An exposed protein surface poses a chemical trade-off: a binder gains by covering greasy side chains, but each polar group it buries gives up water and needs a new partner. Here the surface belongs to a bacterial cyclic-phosphate processing Receiver domain-containing protein, and the binder is a nanobody. All structures and binding effects described are predicted by computation, and none has been measured.

Target: MKIFLDDERVPPKDWTLVRWPNEAIELLKTEKVSIISLDHDLGNDEKGTGYDVILWIEEAVATTNYDPPQILVHSANTSARQKMQAGILNINRLLKLRA

Starting nanobody: QVQLVESGGGLVQAGGSLRLSCAVSGRTISDSIMGWFRQAPGKEREFVAGIIVIIDDTYVADSAKGRFTISRDNAKNSVYLQMDSLKPEDTALYYCAANFLLLGGPDLPEEEYDYWGQGTQVTVSS

The two are predicted to dock like this:
């Protein structure tokens, strides 16, 4: 399953569109997601941003044997993208330590 | 085995255009993050442009914004850098790089790319 978290864009062909971080996280818990692409700004920060998904994945990898999907960032917000990129690199580092 | 081969470099007058190509063999680019970097003599290698191929998401460095465009052709397993309004400051050896881990955005740090081409020289005369 391929997931596209966005509030405005049309997802790529055969990707599942999700609107909010909690929806993405529920699908991630199924461990059937192969790749996820995250926008940061979803139009209502009180309902979360794409960064919340990265934080959830990081926690799952750090505290369990969770096997995360491939993680992409498609945000136009440069500072958010850099923050999310740092989180993704940390997830990858944690995975290398388990191997 | 994965190989990246750049082409399309050369000598061009300021204000001119060039199109660089990066042909990839050994692995499909459809599941990659591809980047263009450049290195001028005596300077550190710097990011120019990148693309997450599978979602066609691109980023161009501020120094090249509005002048350079990155694109891909999945059928030719290639990425391109269209360079317009060239300046003498764009003179450098241009490298194509690939990441097949699909982790991050189109502007990955240099150390996150595992495969590199040998580079193609671009020289912009005044």
């Amino acid at each position: 399953m391929k997931i596209f978290l966005d509030d405005e864009r049309v997802p790529p062909k055969d990707w599942t569109l999700v609107r909010w971080p909690n929806e993405a996280i529920e699908l991630l818990k199924t461990e059937k997601v192969s790749i996820i692409s995250l926008d940061h700004d979803l139009g209502n920060d009180e309902k979360g941003t794409g960064y919340d998904v990265i934080l959830w994945i990081e926690e799952a990898v750090a505290t369990t044997n969770y096997d995360p999907p491939q993680i992409l960032v498609h945000s136009a917000n440069t500072s958010a993208r850099q923050k999310m990129q740092a989180g993704i690199l940390n997830i990858n580092r944690l995975l290398k330590l388990r191997a | 085995q994965v190989q990246l081969v750049e082409s399309g470099g050369g000598l061009v007058q300021a204000g001119g255009s060039l199109r660089l190509s990066c042909a990839v063999s050994g692995r499909t680019i459809s599941d990659s993050i591809m980047g263009w970097f450049r290195q001028a003599p005596g300077k550190e290698r710097e990011f120019v442009a990148g693309i997450i191929v599978i979602i066609d998401d691109t980023y161009v460095a501020d120094s090249a914004k509005g002048r350079f465009t990155i694109s891909r052709d999945n059928a030719k397993n290639s990425v391109y850098l269209q360079m317009d309004s060239l300046k003498p400051e764009d003179t450098a050896l241009y490298y194509c790089a690939a990441n097949f881990l699909l982790l991050g955005g189109p502007d990955l740090p240099e150390e996150e790319y595992d495969y590199w081409g040998q580079g193609t020289q671009v020289t912009v005369s005044s």

Numbering runs sequentially along each chain, not by an antibody scheme. The nanobody's CDR2 loop lies against the target's R9, P12, W15, L72, H74 and R81. Its CDR3 pairs backbones with the target strand at I71 and V73 and reaches the helix running from R81 to N92. All mutations are in the nanobody, and each variant is compared with the template, the best design so far.

The first variant is L108F, in CDR3, where leucine only grazes the target's Q85. It ranks lower than the template. The ring packs against the target's Q85 and L89, but the binder's G105 loses its backbone hydrogen bond to Q85, so the added bulk may disturb the loop.

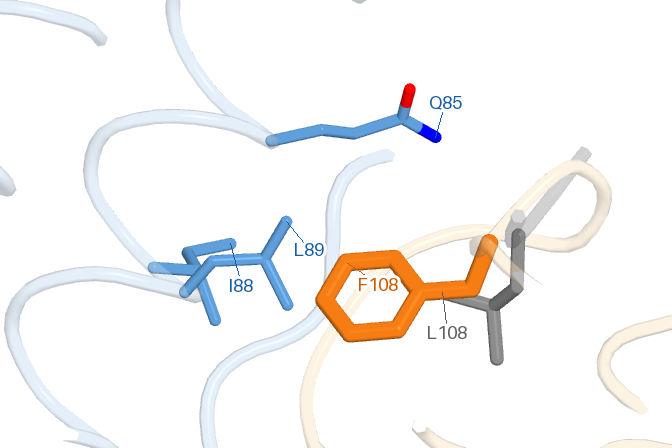
L108F beside the target's Q85, I88 and L89, with the old side chain gray, the new one orange and target residues blue. Only one of the repeated predictions is pictured each time, with dashes for its possible hydrogen bonds; some don't hold up in repeat predictions, and the text doesn't count them.

D57H+L108F pairs that mutation with one in CDR2, where D57 forms a salt bridge with the target's R9 and rests against H74. The modelled interface deteriorates. Histidine stays against H74 and hydrogen-bonds to its backbone, and the binder's D107 gains a hydrogen bond to the target's Q85, but the R9 bridge is gone. Since L108F ranks lower alone, the histidine's share is unclear.

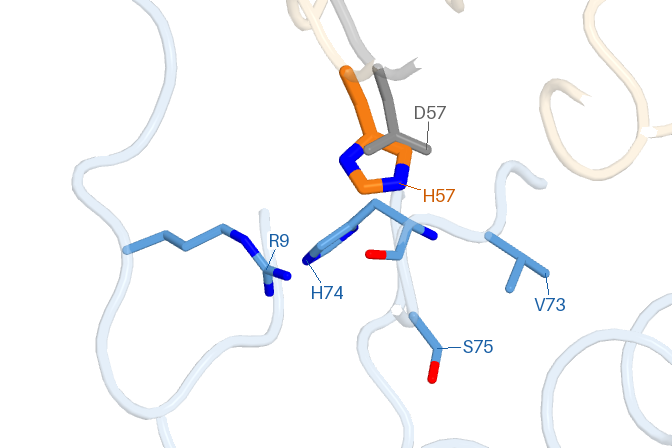
D57H with the target's R9, V73, H74 and S75.

I55Y alters a CDR2 isoleucine nestled among the target's P12, W15 and H74. This is predicted to diminish binding sharply. No reliable binding pose emerges, perhaps because a space lined by three rings cannot accommodate a long, rigid tyrosine.

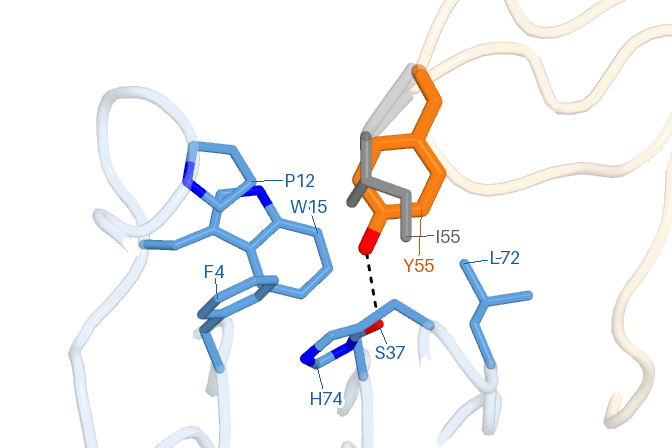
I55Y among the target's F4, P12, W15, S37, L72 and H74.

In CDR3, L103R replaces a leucine lying against the target's Q70, I88 and N92. The ranking is essentially unchanged, and the template stays. Arginine brushes many target residues, including I88, I91, N92 and L95, without settling on any. Its long hydrocarbon stem may partly stand in for leucine.

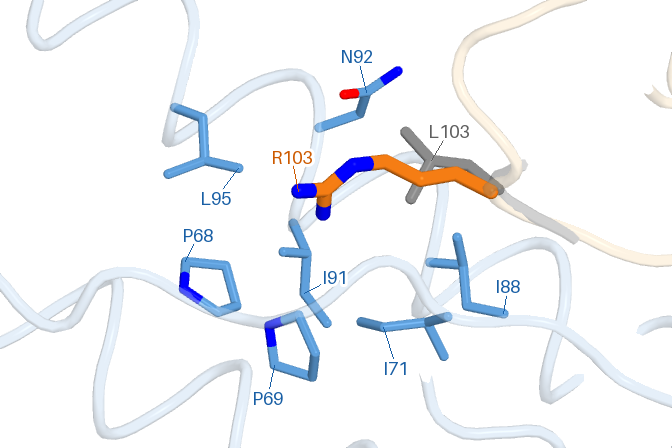
L103R with the target's P68, P69, I71, I88, I91, N92 and L95.

G105N adds a side chain to a CDR3 glycine whose backbone hydrogen-bonds to the target's Q85. The variant ranks lower. Asparagine keeps that bond, packs on the target's V73 and R81, and bonds to the R81 backbone, while the binder's D107 stops packing on R81. Burying a polar amide here may cost more than these contacts repay.

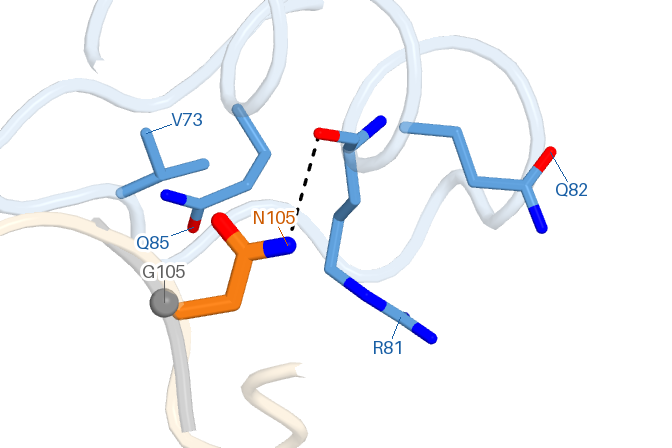
G105N near the target's V73, R81, Q82 and Q85.

Y59M changes the CDR2 tyrosine that leans on the target's R81. Predicted binding holds steady, and the mutation is not kept. Methionine packs on the same arginine, suggesting that neither the ring nor its hydroxyl is essential.

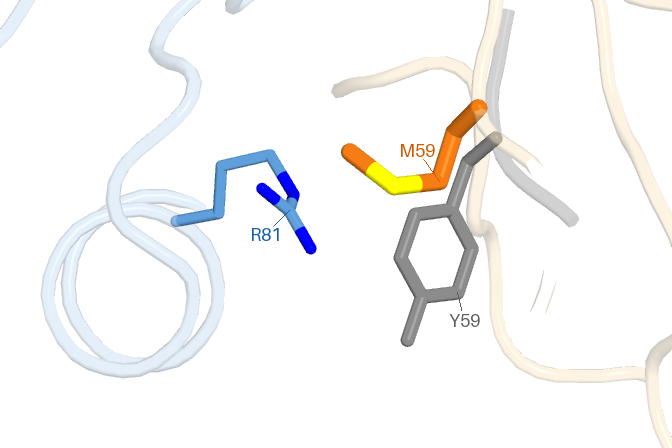
Y59M next to the target's R81.

Y59I puts a branched side chain in place of the same tyrosine beside the target's R81. The modelled interface improves, and this variant becomes the template. Isoleucine makes only slight contact with R81, so contacts do not explain the gain. One possibility is that its branching suits the local backbone, as it often does in strands.

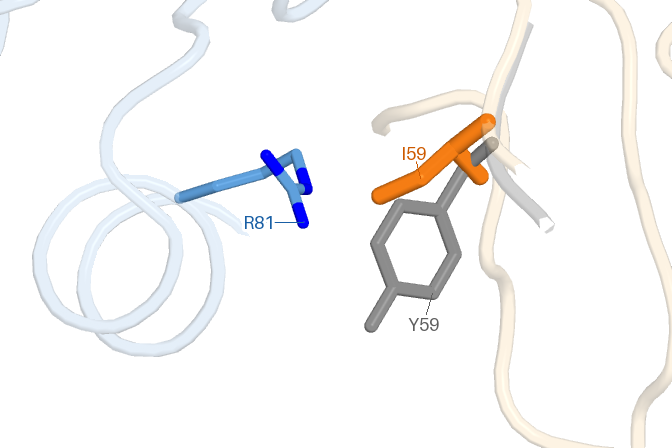
Y59I next to the target's R81.

L102N makes a CDR3 position polar. The leucine there packs on the target's I35, Q70 and L72 and shares a backbone hydrogen bond with I71. The change is predicted to boost binding and joins Y59I in the template. Asparagine only skims those four residues, but other binder residues gain packing: I54 on the target's I35, L103 on Q70 and L108 on Q85. The benefit may therefore come from how the loops settle.

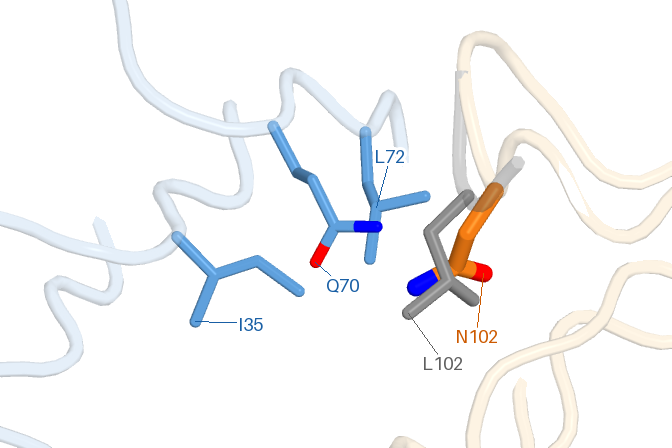
L102N with the target's I35, Q70 and L72.

D107E lengthens the CDR3 aspartate that packs against the target's R81 and forms a salt bridge with it. The variant ranks about level and is set aside. Glutamate leaves R81 and just reaches the target's Q85. The binder also loses D57's bridge to R9 and L108's packing on Q85. The steady outcome suggests that neither salt bridge is indispensable in this template.

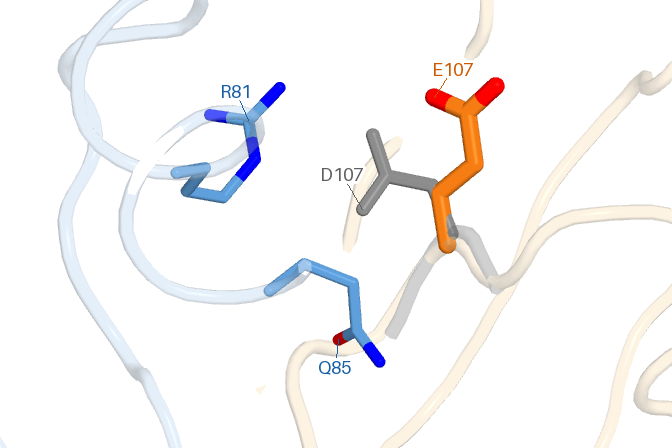
D107E with the target's R81 and Q85.

I33A trims a CDR1 residue that has only marginal contact with the target's L72. The modelled interface deteriorates severely, with no trustworthy pose remaining. So little contact cannot account for this, and I33 may instead support the nanobody's own binding loops.

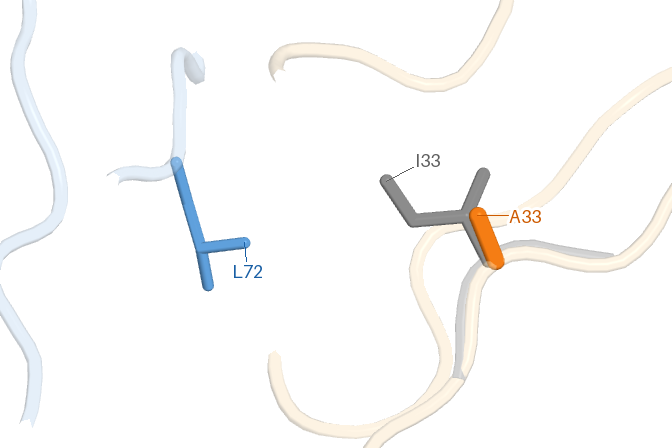
I33A near the target's L72.

L101K adds a charge in CDR3, where leucine engages the target through a backbone hydrogen bond to Q70. Predicted binding barely moves, so leucine stays. Lysine makes the same bond, as expected for an interaction that does not use the side chain.

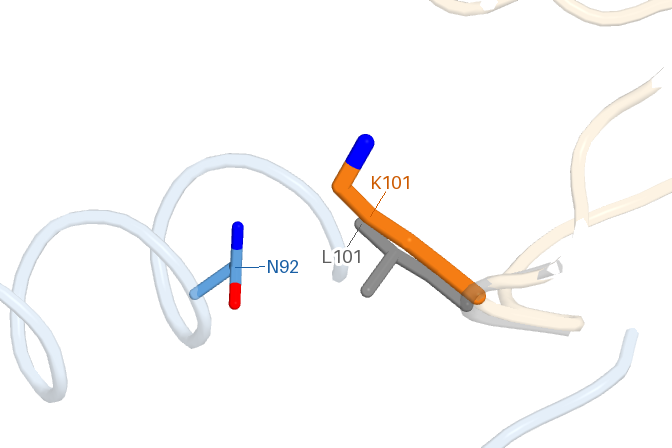
L101K near the target's N92.

L103R+G105P changes both the leucine against the target's Q70, I88 and N92 and the glycine bonded to Q85. The pair ranks higher, and both mutations enter the template. Arginine now packs on the target's N92 and hydrogen-bonds to it, while proline packs on V73, R81 and Q85. The binder's I59 gains packing on R81, although I54, L108 and E112 lose theirs on the target's I35, Q85 and L89. Proline may stiffen the loop and fill space without burying a polar side chain. L103R alone was neutral in an earlier template, but G105P is never tested alone, so the credit belongs to the pair.

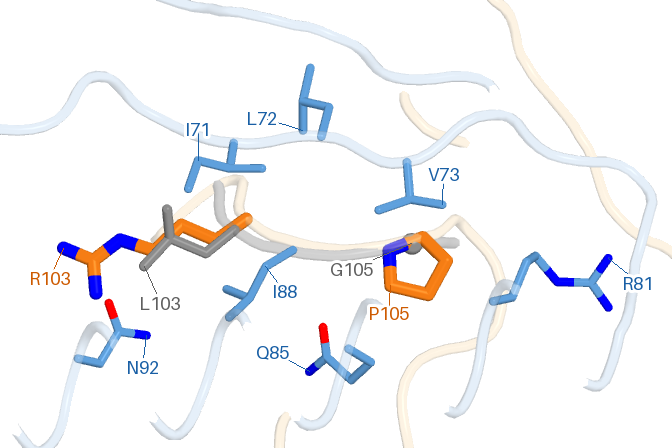
L103R+G105P with the target's I71, L72, V73, R81, Q85, I88 and N92.

L108R returns to the leucine at the fringe of the target's Q85. It is predicted to diminish binding. Arginine packs on Q85 but finds no charged partner. Together with the phenylalanine result, this suggests that side chains larger than leucine fit poorly here.

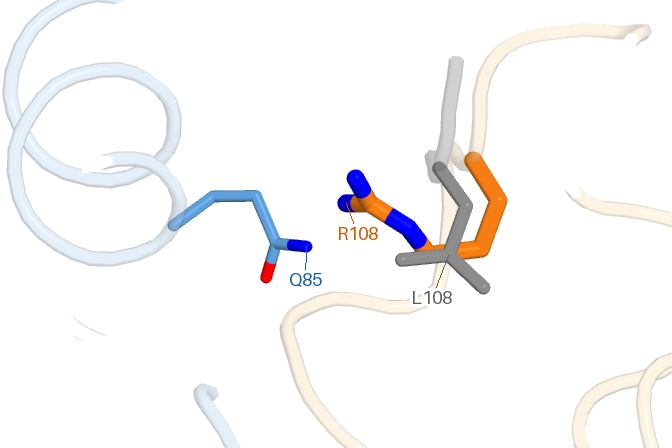
L108R beside the target's Q85.

I55V removes one carbon from the isoleucine touching the target's P12, W15 and H74. The variant ranks far lower. Valine keeps P12 and W15 but no longer packs on H74. Other contacts shift too: the binder gains packing through I54 and E112 and a hydrogen bond from N102 to the target's Q70, but loses L101's bond to Q70 and R103's packing on N92. With both tyrosine and valine faring badly, this position appears to need a close fit in size.

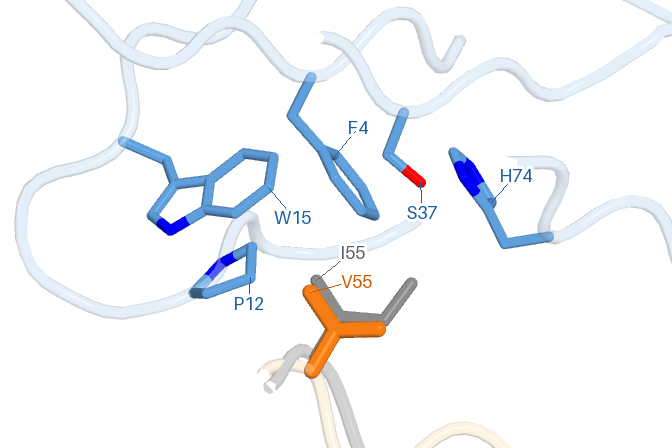
I55V among the target's F4, P12, W15, S37 and H74.

D107P places proline where aspartate pairs with and packs on the target's R81. Predicted binding diminishes steeply, and no dependable pose is found. Glutamate lost this bridge without penalty in an earlier template, so proline's constraint on the backbone is a likelier cause than the missing bridge alone.

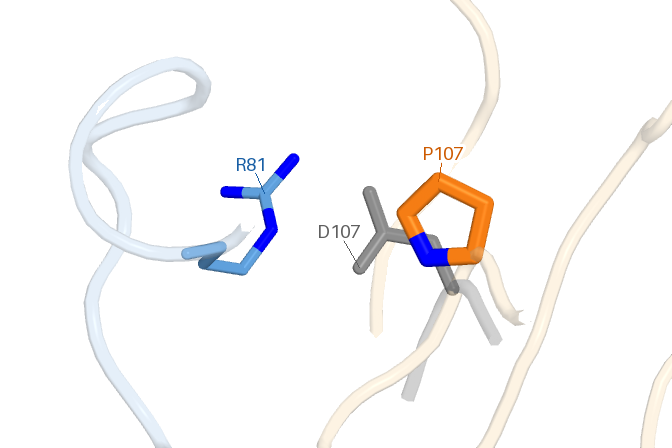
D107P near the target's R81, with the variant laid onto the earlier design's pose.

G104F gives an aromatic ring to the CDR3 glycine whose backbone hydrogen-bonds with those of the target's I71 and V73. The modelled interface deteriorates drastically. No credible pose remains, probably because such close backbone pairing leaves no room for the ring.

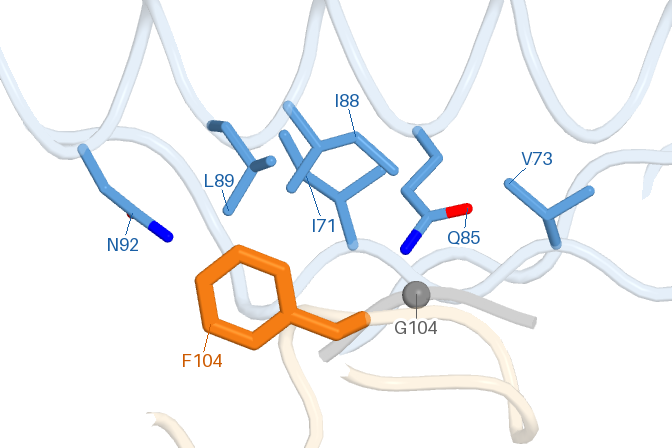
G104F with the target's I71, V73, Q85, I88, L89 and N92.

I55V+I59T changes two CDR2 isoleucines, the first against the target's P12, W15 and H74 and the second against R81. This variant ranks far below the template. Its placement on the target is uncertain, and because I55V alone is already very damaging, the threonine's effect cannot be separated.

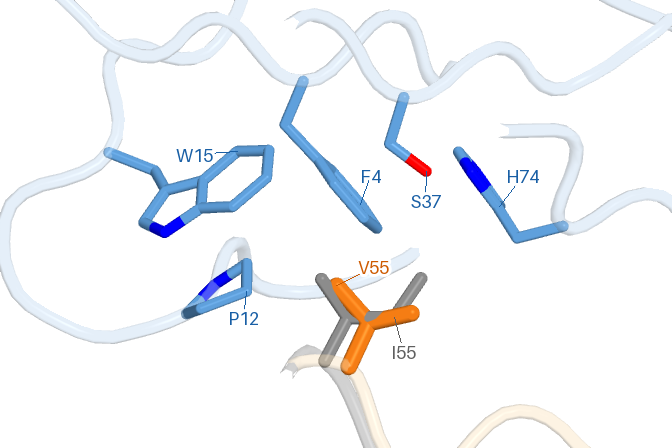
I55V, from the double variant, with the target's F4, P12, W15, S37 and H74.

The best design overall carries Y59I+L102N+L103R+G105P. It ranks far higher than the starting nanobody, and its interface is predicted with confidence.

Final nanobody: QVQLVESGGGLVQAGGSLRLSCAVSGRTISDSIMGWFRQAPGKEREFVAGIIVIIDDTIVADSAKGRFTISRDNAKNSVYLQMDSLKPEDTALYYCAANFLNRGPPDLPEEEYDYWGQGTQVTVSS

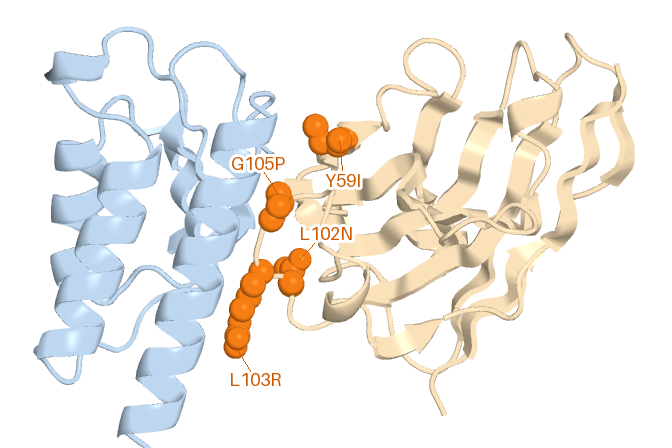
The final complex, with the target pale blue, the binder pale orange and side chains that differ from the start as orange spheres.

For this target, the predictions favor a binder with isoleucine at 55, fitted among the target's P12, W15 and H74, and glycine at 104, pairing with the backbone at I71 and V73. The binder's I52 and I54 add hydrophobic cover on the target's L72 and W15, and its I33 is worth keeping despite little direct contact. Along the target's helix, the favored arrangement is isoleucine at binder position 59 beside R81, with proline at 105 and arginine at 103 taken together, the latter reaching N92. Binder position 102 prefers asparagine to leucine, while 101 tolerates lysine. The binder's D57 and D107 complement the target's R9 and R81, though their salt bridges seem less critical than fit. The predictions argue against enlarging or shrinking 55, trimming 33 to alanine, large side chains at 104 or 108, asparagine at 105 and proline at 107.